A patch of methionine, leucine and alanine on a pair of helices offers a binder greasy surface but few side chains to hydrogen-bond with. When glutamates and lysines border that patch, the binder has to cover the nonpolar middle while leaving the charges either wet or paired. That was the problem facing a nanobody directed at ClpS, the ATP-dependent Clp protease adapter protein from Rhizobium. All structures and binding effects here were inferred by computation, not observed.

The target sequence: MSDNDIALKPKAKVKLKLDKPKLYKVILVNDDYTPRELVIMILKAVFHMSEETGYRVMMTAHKLGSCVVVVCVRDIAETKAKEGIDLAKGMGFPLMFTTEPEE

The starting nanobody: DVQLVESGGGLVQAGGSLRLSCAASGFRDSAYLDYWGRQAPGKGREWVSGIYNDEGVTAYASSVKGRFTISRDNAKNTLYLQMNNLKPEDTALYYCARILFDDLDYAYWGQGTQVTVSS

Predicted starting complex, target first:
């Protein structure tokens, strides 16, 4: 009787789909203690914003409670959030940045 | 050894002017942010003004905006605070501080210079 003989099997490929890196938001949280100009200075120094963009982000956080600052890969988002927190802390203020997945 | 040394304090009448200096030495070549703070007797520390990226990015506390000007001379590695229209409420020990971006866990502090504004 006819058998299906062993066919040469191709090597199993570990084929990874090229996954896009997961992105994270860095979020400025409003606080009532940090001077507005200092918030803008931190946004310019750490996140490289223009004066105008920094003002809009600061005012959005003030009006709405928070504002997304940047969307990037996790390690960069966490590093930038920590830099903003630590810079504010070094000047004596409790300004907070958080990170969360974009989706 | 890193060092910040303030100078230029003194006694001045209300309405007068002073210019504070803060000489920095011994710091490694790293990005940084400089600021002036002050502490009045029996009160907590108050942030006054900061400068990042030389004279391009500055910020001021609302109580001093329009009267005080922060600046830096990179050739002398010296931070300045020009204080105009001084008020008795400006009486405090003024200190400079530096935060290095490669080690944000620390701020470096000077010992301060006294400013006394008489009415």
């Amino acid at each position: 009787m006819s058998d299906n003989d062993i066919a040469l099997k191709p090597k199993a490929k570990v084929k990874l789909k090229l996954d896009k890196p997961k992105l994270y938001k860095v979020i400025l949280v409003n606080d009532d203690y940090t001077p507005r100009e200092l918030v803008i200075m931190i946004l310019k120094a750490v996140f490289h914003m223009s004066e105008e963009t920094g003002y809009r982000v600061m005012m959005t956080a003030h009006k709405l409670g928070s504002c997304v600052v940047v969307v990037c890969v996790r390690d960069i988002a966490e590093t930038k959030a920590k830099e903003g927190i630590d810079l504010a802390k070094g000047m004596g203020f409790p300004l907070m940045f958080t990170t969360e997945p974009e989706e | 050894d890193v060092q910040l040394v303030e100078s230029g304090g003194g006694l001045v009448q209300a309405g007068g002017s002073l210019r504070l200096s803060c000489a920095a030495s011994g710091f490694r070549d790293s990005a940084y942010l400089d600021y002036w703070g002050r502490q009045a007797p029996g009160k907590g520390r108050e942030w006054v003004s900061g400068i990042y990226n030389d004279e391009g990015v500055t910020a001021y506390a609302s109580s001093v905006k329009g009267r005080f000007t922060i600046s830096r001379d990179n050739a002398k590695n010296t931070l300045y605070l020009q204080m105009n229209n001084l008020k008795p409420e400006d009486t405090a020990l003024y200190y400079c501080a530096r935060i290095l971006f490669d080690d944000l866990d620390y701020a470096y502090w000077g010992q301060g210079t006294q400013v006394t504004v008489s009415s």

Numbering runs sequentially along each chain, not by an antibody scheme. In the starting model, the binder's L33, Y35 and framework W47 gathered around target M91. Its CDR2 loop lay along the target helix bearing M41 and A45, while CDR3 covered target L87. At the edge, binder K65 and the backbone of Y60 held target E37. Each variant was built on, and compared with, the best design so far, called the parent sequence.

Owing to Y52F/T58I, the complex was predicted to weaken. Binder Y52 had rested on target A45, and T58 had grazed target E37 and M41. Both mutations removed a hydroxyl, but the variant could not be placed reliably, so the cause stayed unclear.

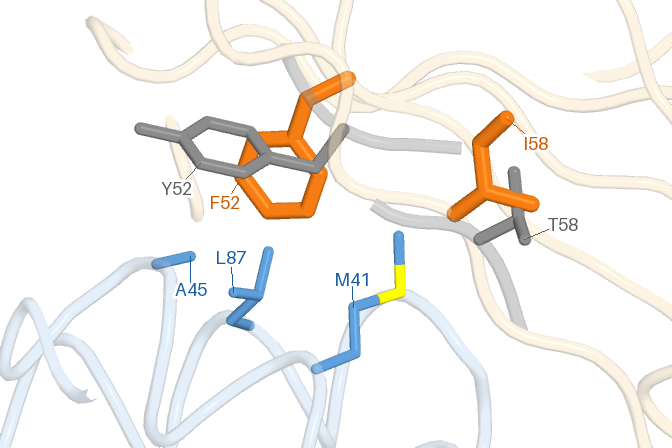
Y52F/T58I near target M41, A45 and L87, with old side chains gray, new ones orange and target residues blue. In every panel, a dashed line is a polar contact in that particular model; the description keeps to bonds found in a majority of the models.

Introducing Y35M/Y52F/F101L lowered predicted binding and left no trustworthy pose. Methionine could not reproduce the hydrogen bond from binder Y35 to the backbone of target G90, and leucine offered less surface than F101 had laid on target A45 and L87. Either might have mattered.

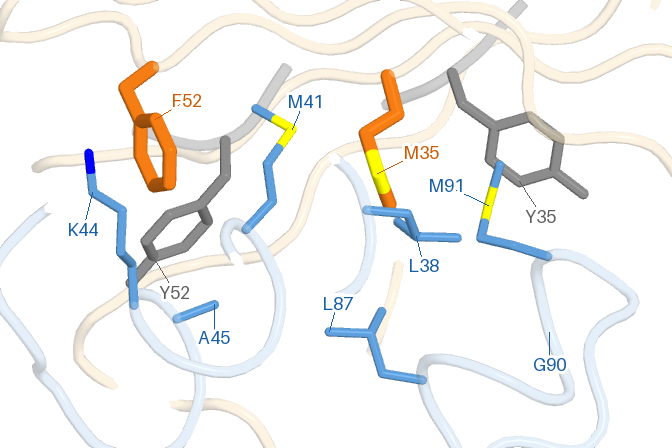
Y35M and Y52F among target L38, M41, K44, A45, L87, G90 and M91.

The binder with I51D/A59K/L104P was expected to bind less avidly than the parent sequence. Charges replaced I51, at the fringe of target M41, and A59, which sat against target E37 and M41. Proline replaced a leucine lying on target E83 and D86. No dependable structure emerged to separate these effects.

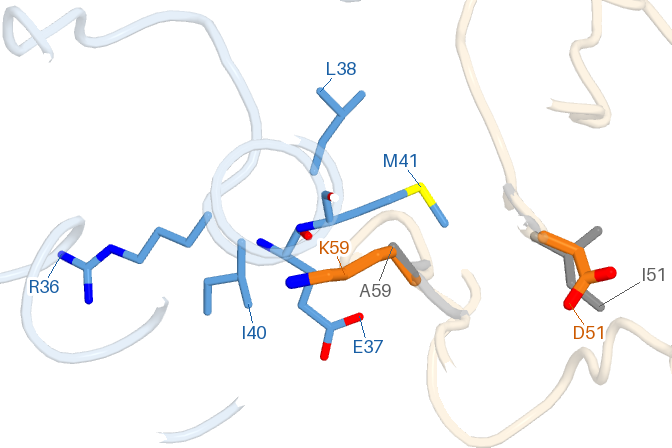
A59K and I51D, laid onto the parent's pose, with target R36, E37, L38, I40 and M41.

In silico, L33V/F101W raised affinity, and this variant became the parent sequence. In CDR3, tryptophan kept the contacts with target A45 and L87 and reached V46 too. In CDR1, the smaller valine retained target L87 but let go of M41 and M91. Binder I99 also left target L87, and binder D105 lost its salt bridge to target K82. The broader ring may have outweighed these losses, though neither mutation was tested alone.

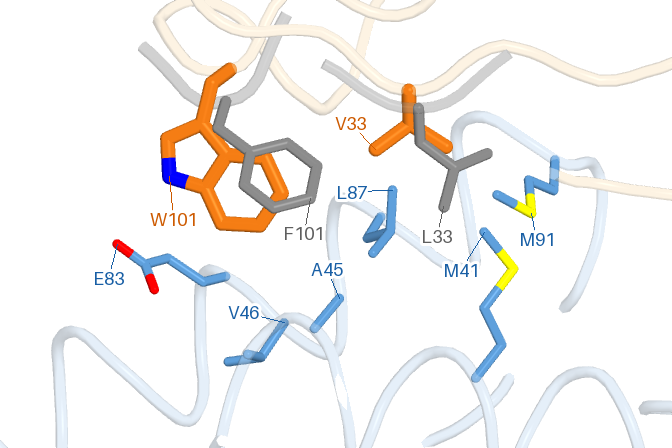
L33V/F101W with target M41, A45, V46, E83, L87 and M91.

With I51M, the modelled complex weakened. This CDR2 isoleucine had only brushed target M41, and the variant had no reliable pose, so contacts did not explain the result.

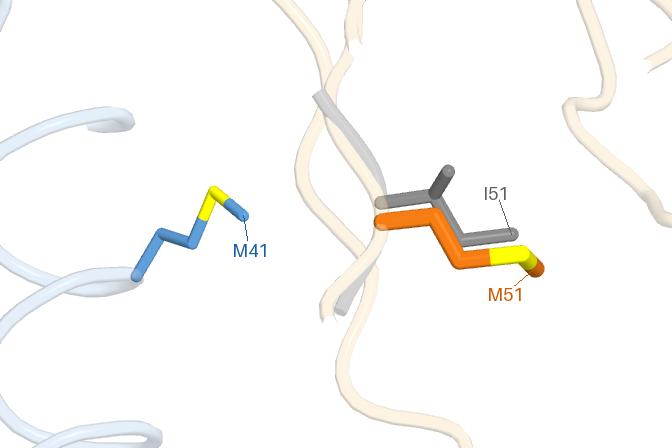
I51M beside target M41.

Introducing A31R raised predicted binding greatly, and the mutation was carried forward. Alanine at this CDR1 position had made no lasting contact, whereas arginine just reached target A45 and H48. Binder I99 and L104 also settled onto target L87. Arginine's own contact was light for so large a gain, suggesting that some of the benefit came from a better seated CDR3.

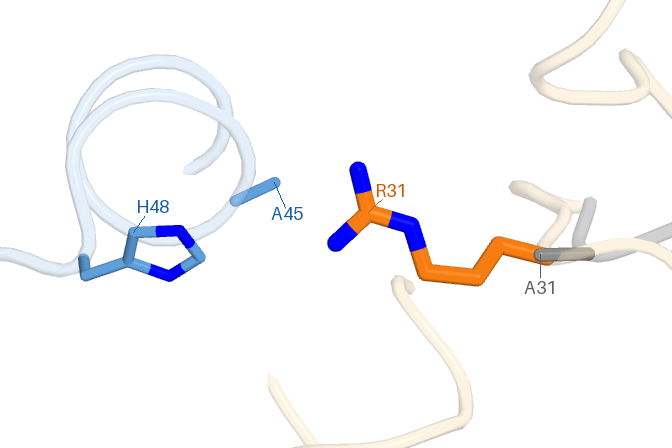
A31R with target A45 and H48.

The binder with V57F was expected to bind far less avidly than its new parent. In CDR2, valine had touched target M41 and K44, but phenylalanine kept only K44, and binder L104 came off target L87. The ring may have fitted poorly among these neighbors.

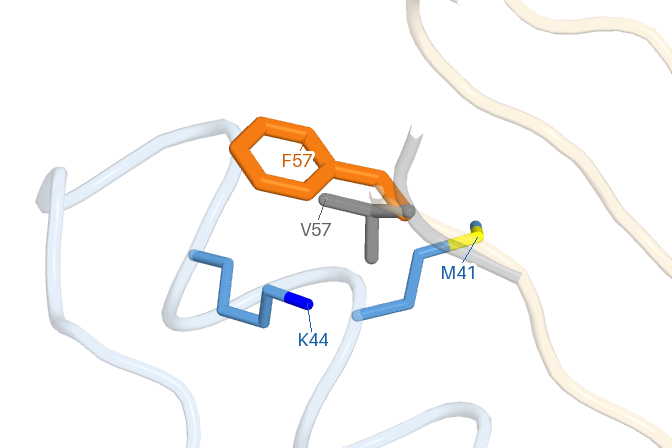
V57F beside target M41 and K44.

In silico, Y35A/V57Y/W101F lowered affinity sharply. Alanine lost the hydrogen bond to target G90 and most of the contact with M91. Tyrosine traded target M41 for A45, while phenylalanine kept only L87 from the target patch of A45, V46, E83 and L87 that W101 had by then covered. Thinner coverage of the nonpolar center was a plausible cause.

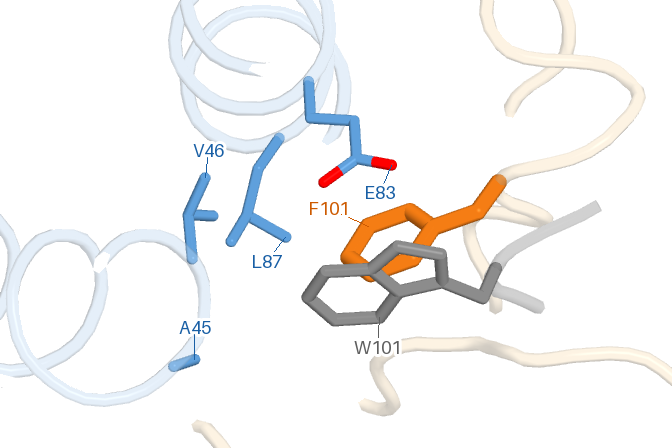
W101F with target A45, V46, E83 and L87.

Owing to I99S/A107G, the predicted complex became much weaker. In CDR3, I99 had covered target L87 and G90, and A107 had skimmed G90. Serine removed nonpolar bulk and glycine may have loosened the loop, though there was no credible pose to check this against.

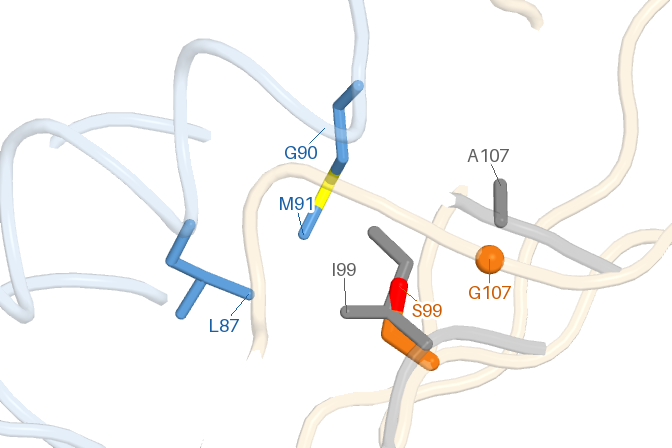
I99S/A107G, laid onto the parent's pose, with target L87, G90 and M91.

Introducing I51Q cut computed binding steeply. Glutamine grazed target M41 just as isoleucine had, but binder L104 lost target L87. Together with I51M, this suggested an indirect role for the branched isoleucine, perhaps in supporting CDR2.

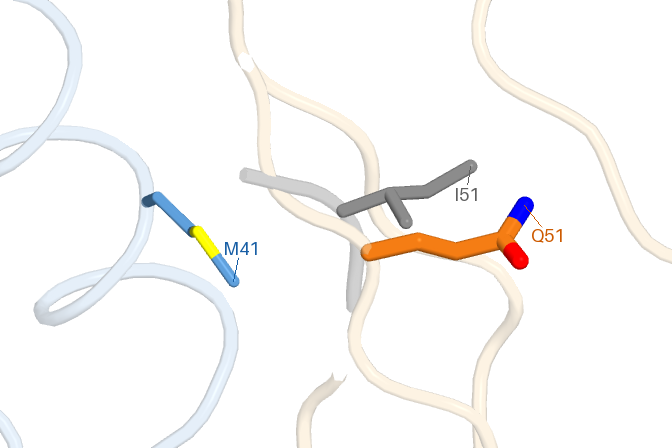
I51Q beside target M41.

The binder with Y52R was predicted to bind far less avidly than the parent sequence. Arginine stayed on target A45 and even added a hydrogen bond to its backbone. Elsewhere, however, binder Y60 and K65 both lost their hold on target E37. A local gain apparently came at a higher price across the interface.

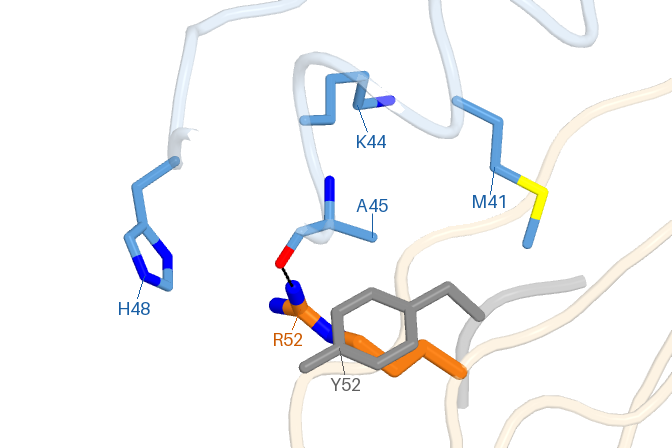
Y52R with target M41, K44, A45 and H48.

In silico, V57Y/I99T/W101L lowered affinity. Tyrosine spread beyond target M41 and K44 to I40, E51 and E37, hydrogen-bonding to the E37 backbone. But threonine gave up target G90, leucine gave up target V46 and E83, and binder A59 left target M41. The richer contacts of Y57 seemingly could not pay for smaller CDR3 side chains.

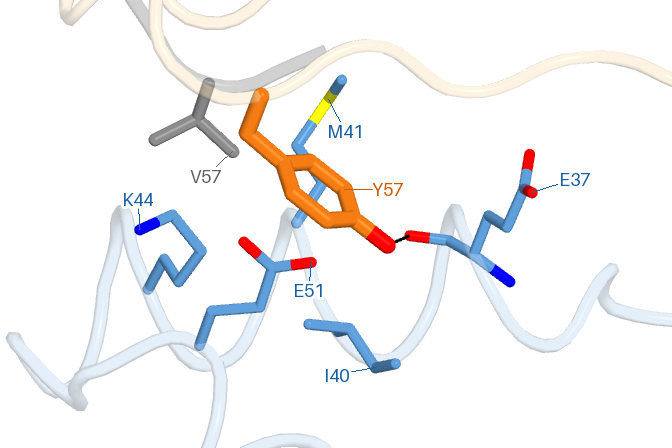
V57Y among target E37, I40, M41, K44 and E51.

With E55W/V57W/D105H, the modelled complex weakened severely. Binder E55 had lain near target K44 and H48, and binder D105 near target D86 and K89. The variant thus removed acids close to lysines while loading CDR2 with bulky rings. Its placement was too uncertain to assign blame.

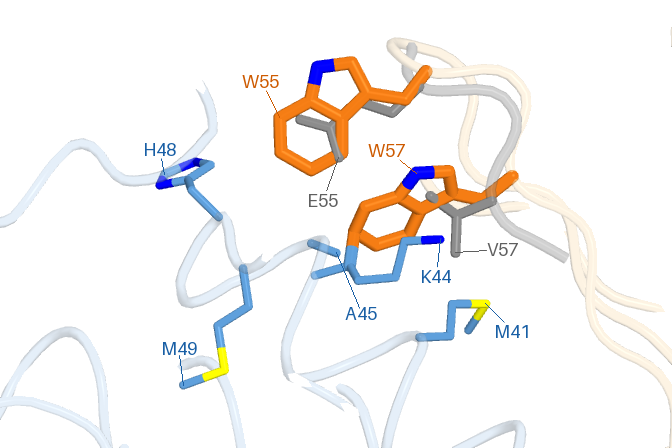
V57W and E55W with target M41, K44, A45, H48 and M49.

Introducing I51L/V57F/T58K reduced predicted binding. This time phenylalanine reached target I40 and E51 as well as M41 and K44. Leucine lost the faint touch on target M41, and lysine, like threonine, hardly met target E37. These contacts did not explain the decline, although replacing binder I51 had been costly before.

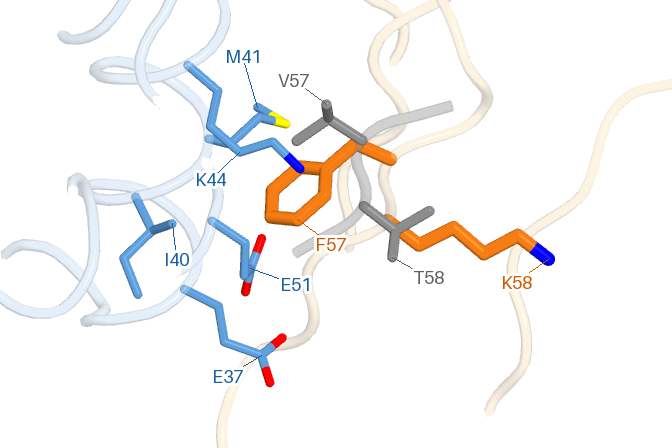
V57F and T58K with target E37, I40, M41, K44 and E51.

The binder with T58Y/A59K/D105Y was expected to bind far less avidly, and it found no convincing pose. Binder T58 and D105 had been peripheral, but A59 had sat directly against target E37 and M41. Lysine there might seem a natural partner for the glutamate, yet both variants carrying it fared worse, possibly for lack of room.

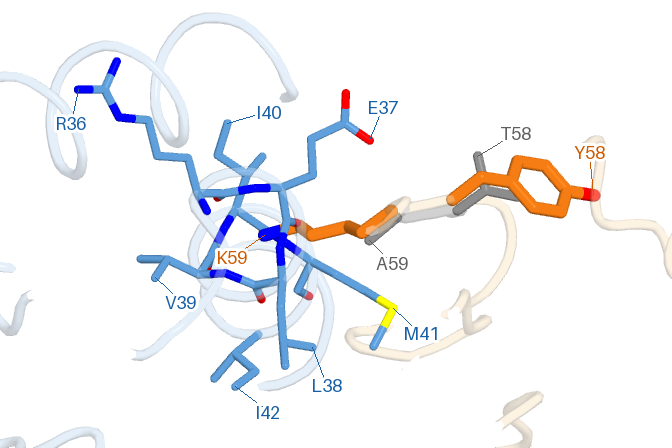
A59K and T58Y, laid onto the parent's pose, with target R36, E37, L38, V39, I40, M41 and I42.

In silico, Y52I/L104G lowered affinity greatly. Isoleucine preserved the contact with target A45, but glycine abandoned nearly all of leucine's packing on target E83, D86 and L87. Binder V57 lost target M41, and binder Y60 its bond to target E37. A new salt bridge from binder D105 to target K89 evidently did not compensate.

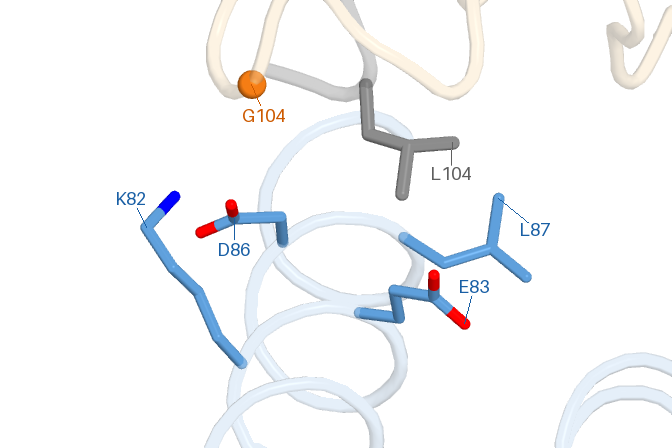
L104G with target K82, E83, D86 and L87.

Owing to Y35L/I99L, the complex was predicted to weaken greatly. Binder L35 still touched target M91 but could not hydrogen-bond to G90, and binder L99 kept target G90 but lost L87. The framework also lost contacts with target M91 and E37. Hydrophobicity alone appeared insufficient here without the matching shape or hydroxyl.

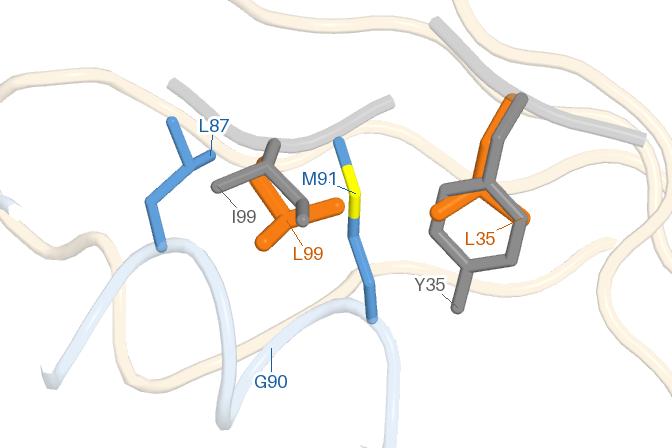
Y35L/I99L with target L87, G90 and M91.

Introducing Y52I/N53S/V57Y raised predicted binding, giving a new parent sequence. Isoleucine touched target M41 as well as A45, and tyrosine kept target M41 and K44 while adding E51. Binder position 53 made no steady contact before or after. Binder I99 gained target M91 as binder W47 traded it for E37, and binder A59 and Y60 released target E37. Tyrosine suits such a border, since its ring can lie along lysine and methionine while its hydroxyl stays wet. Still, Y52I and V57Y had both appeared in losing variants, so credit belonged to the combination.

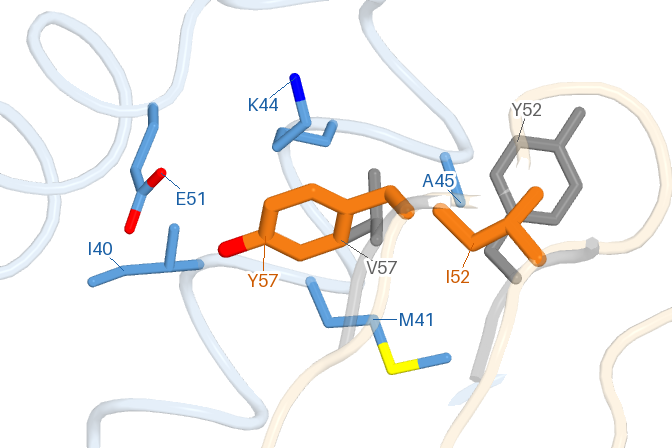
V57Y and Y52I with target I40, M41, K44, A45 and E51.

The binder with I52W/E55Q was expected to bind far less avidly than that parent. Tryptophan added target L87, and several framework contacts returned, while glutamine lost the light touch on target K44 and H48. Binder V33 came off target L87, and binder R31 lost a hydrogen bond that it made to the backbone of target A45 in the parent. The large ring may have displaced CDR1, though the missing charge could also have mattered.

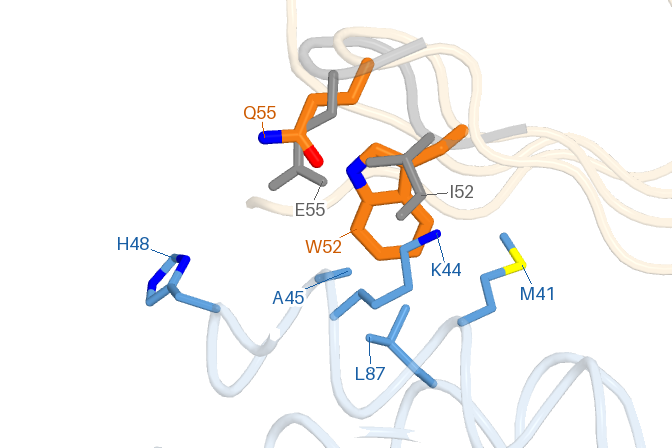
I52W/E55Q with target M41, K44, A45, H48 and L87.

The best design overall therefore carried A31R/L33V/Y52I/N53S/V57Y/F101W. It was predicted to bind far better than the starting nanobody, and its interface was modelled with confidence.

The final sequence: DVQLVESGGGLVQAGGSLRLSCAASGFRDSRYVDYWGRQAPGKGREWVSGIISDEGYTAYASSVKGRFTISRDNAKNTLYLQMNNLKPEDTALYYCARILWDDLDYAYWGQGTQVTVSS

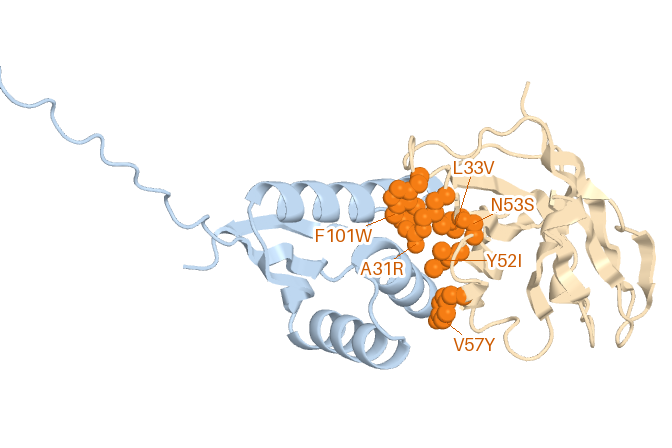
The whole final complex, with the target pale blue, the binder pale orange and side chains that differ from the start as orange spheres.

For this face of ClpS, the predictions favored broad nonpolar coverage around target L87, supplied by tryptophan at binder position 101, isoleucine at 99 and leucine at 104, with valine at 33 alongside. They also favored side chains able to hydrogen-bond to the target's backbone: binder Y35 to G90, and binder R31, the only mutation shown to help by itself, to A45. Over target M41 and K44, the preferred combination had isoleucine at binder position 52 and tyrosine at 57. Framework W47 and K65, never varied, covered target L38 and F93 and paired with target E37, respectively.

The predictions went against replacing binder I51, placing arginine at 52 or phenylalanine at 57, and combinations that put lysine at 59, removed Y35 or trimmed the hydrophobic side chains of CDR3. An extra hydrogen bond or a larger ring was no guarantee of improvement, and the favored designs added contacts while keeping the target's nonpolar center covered.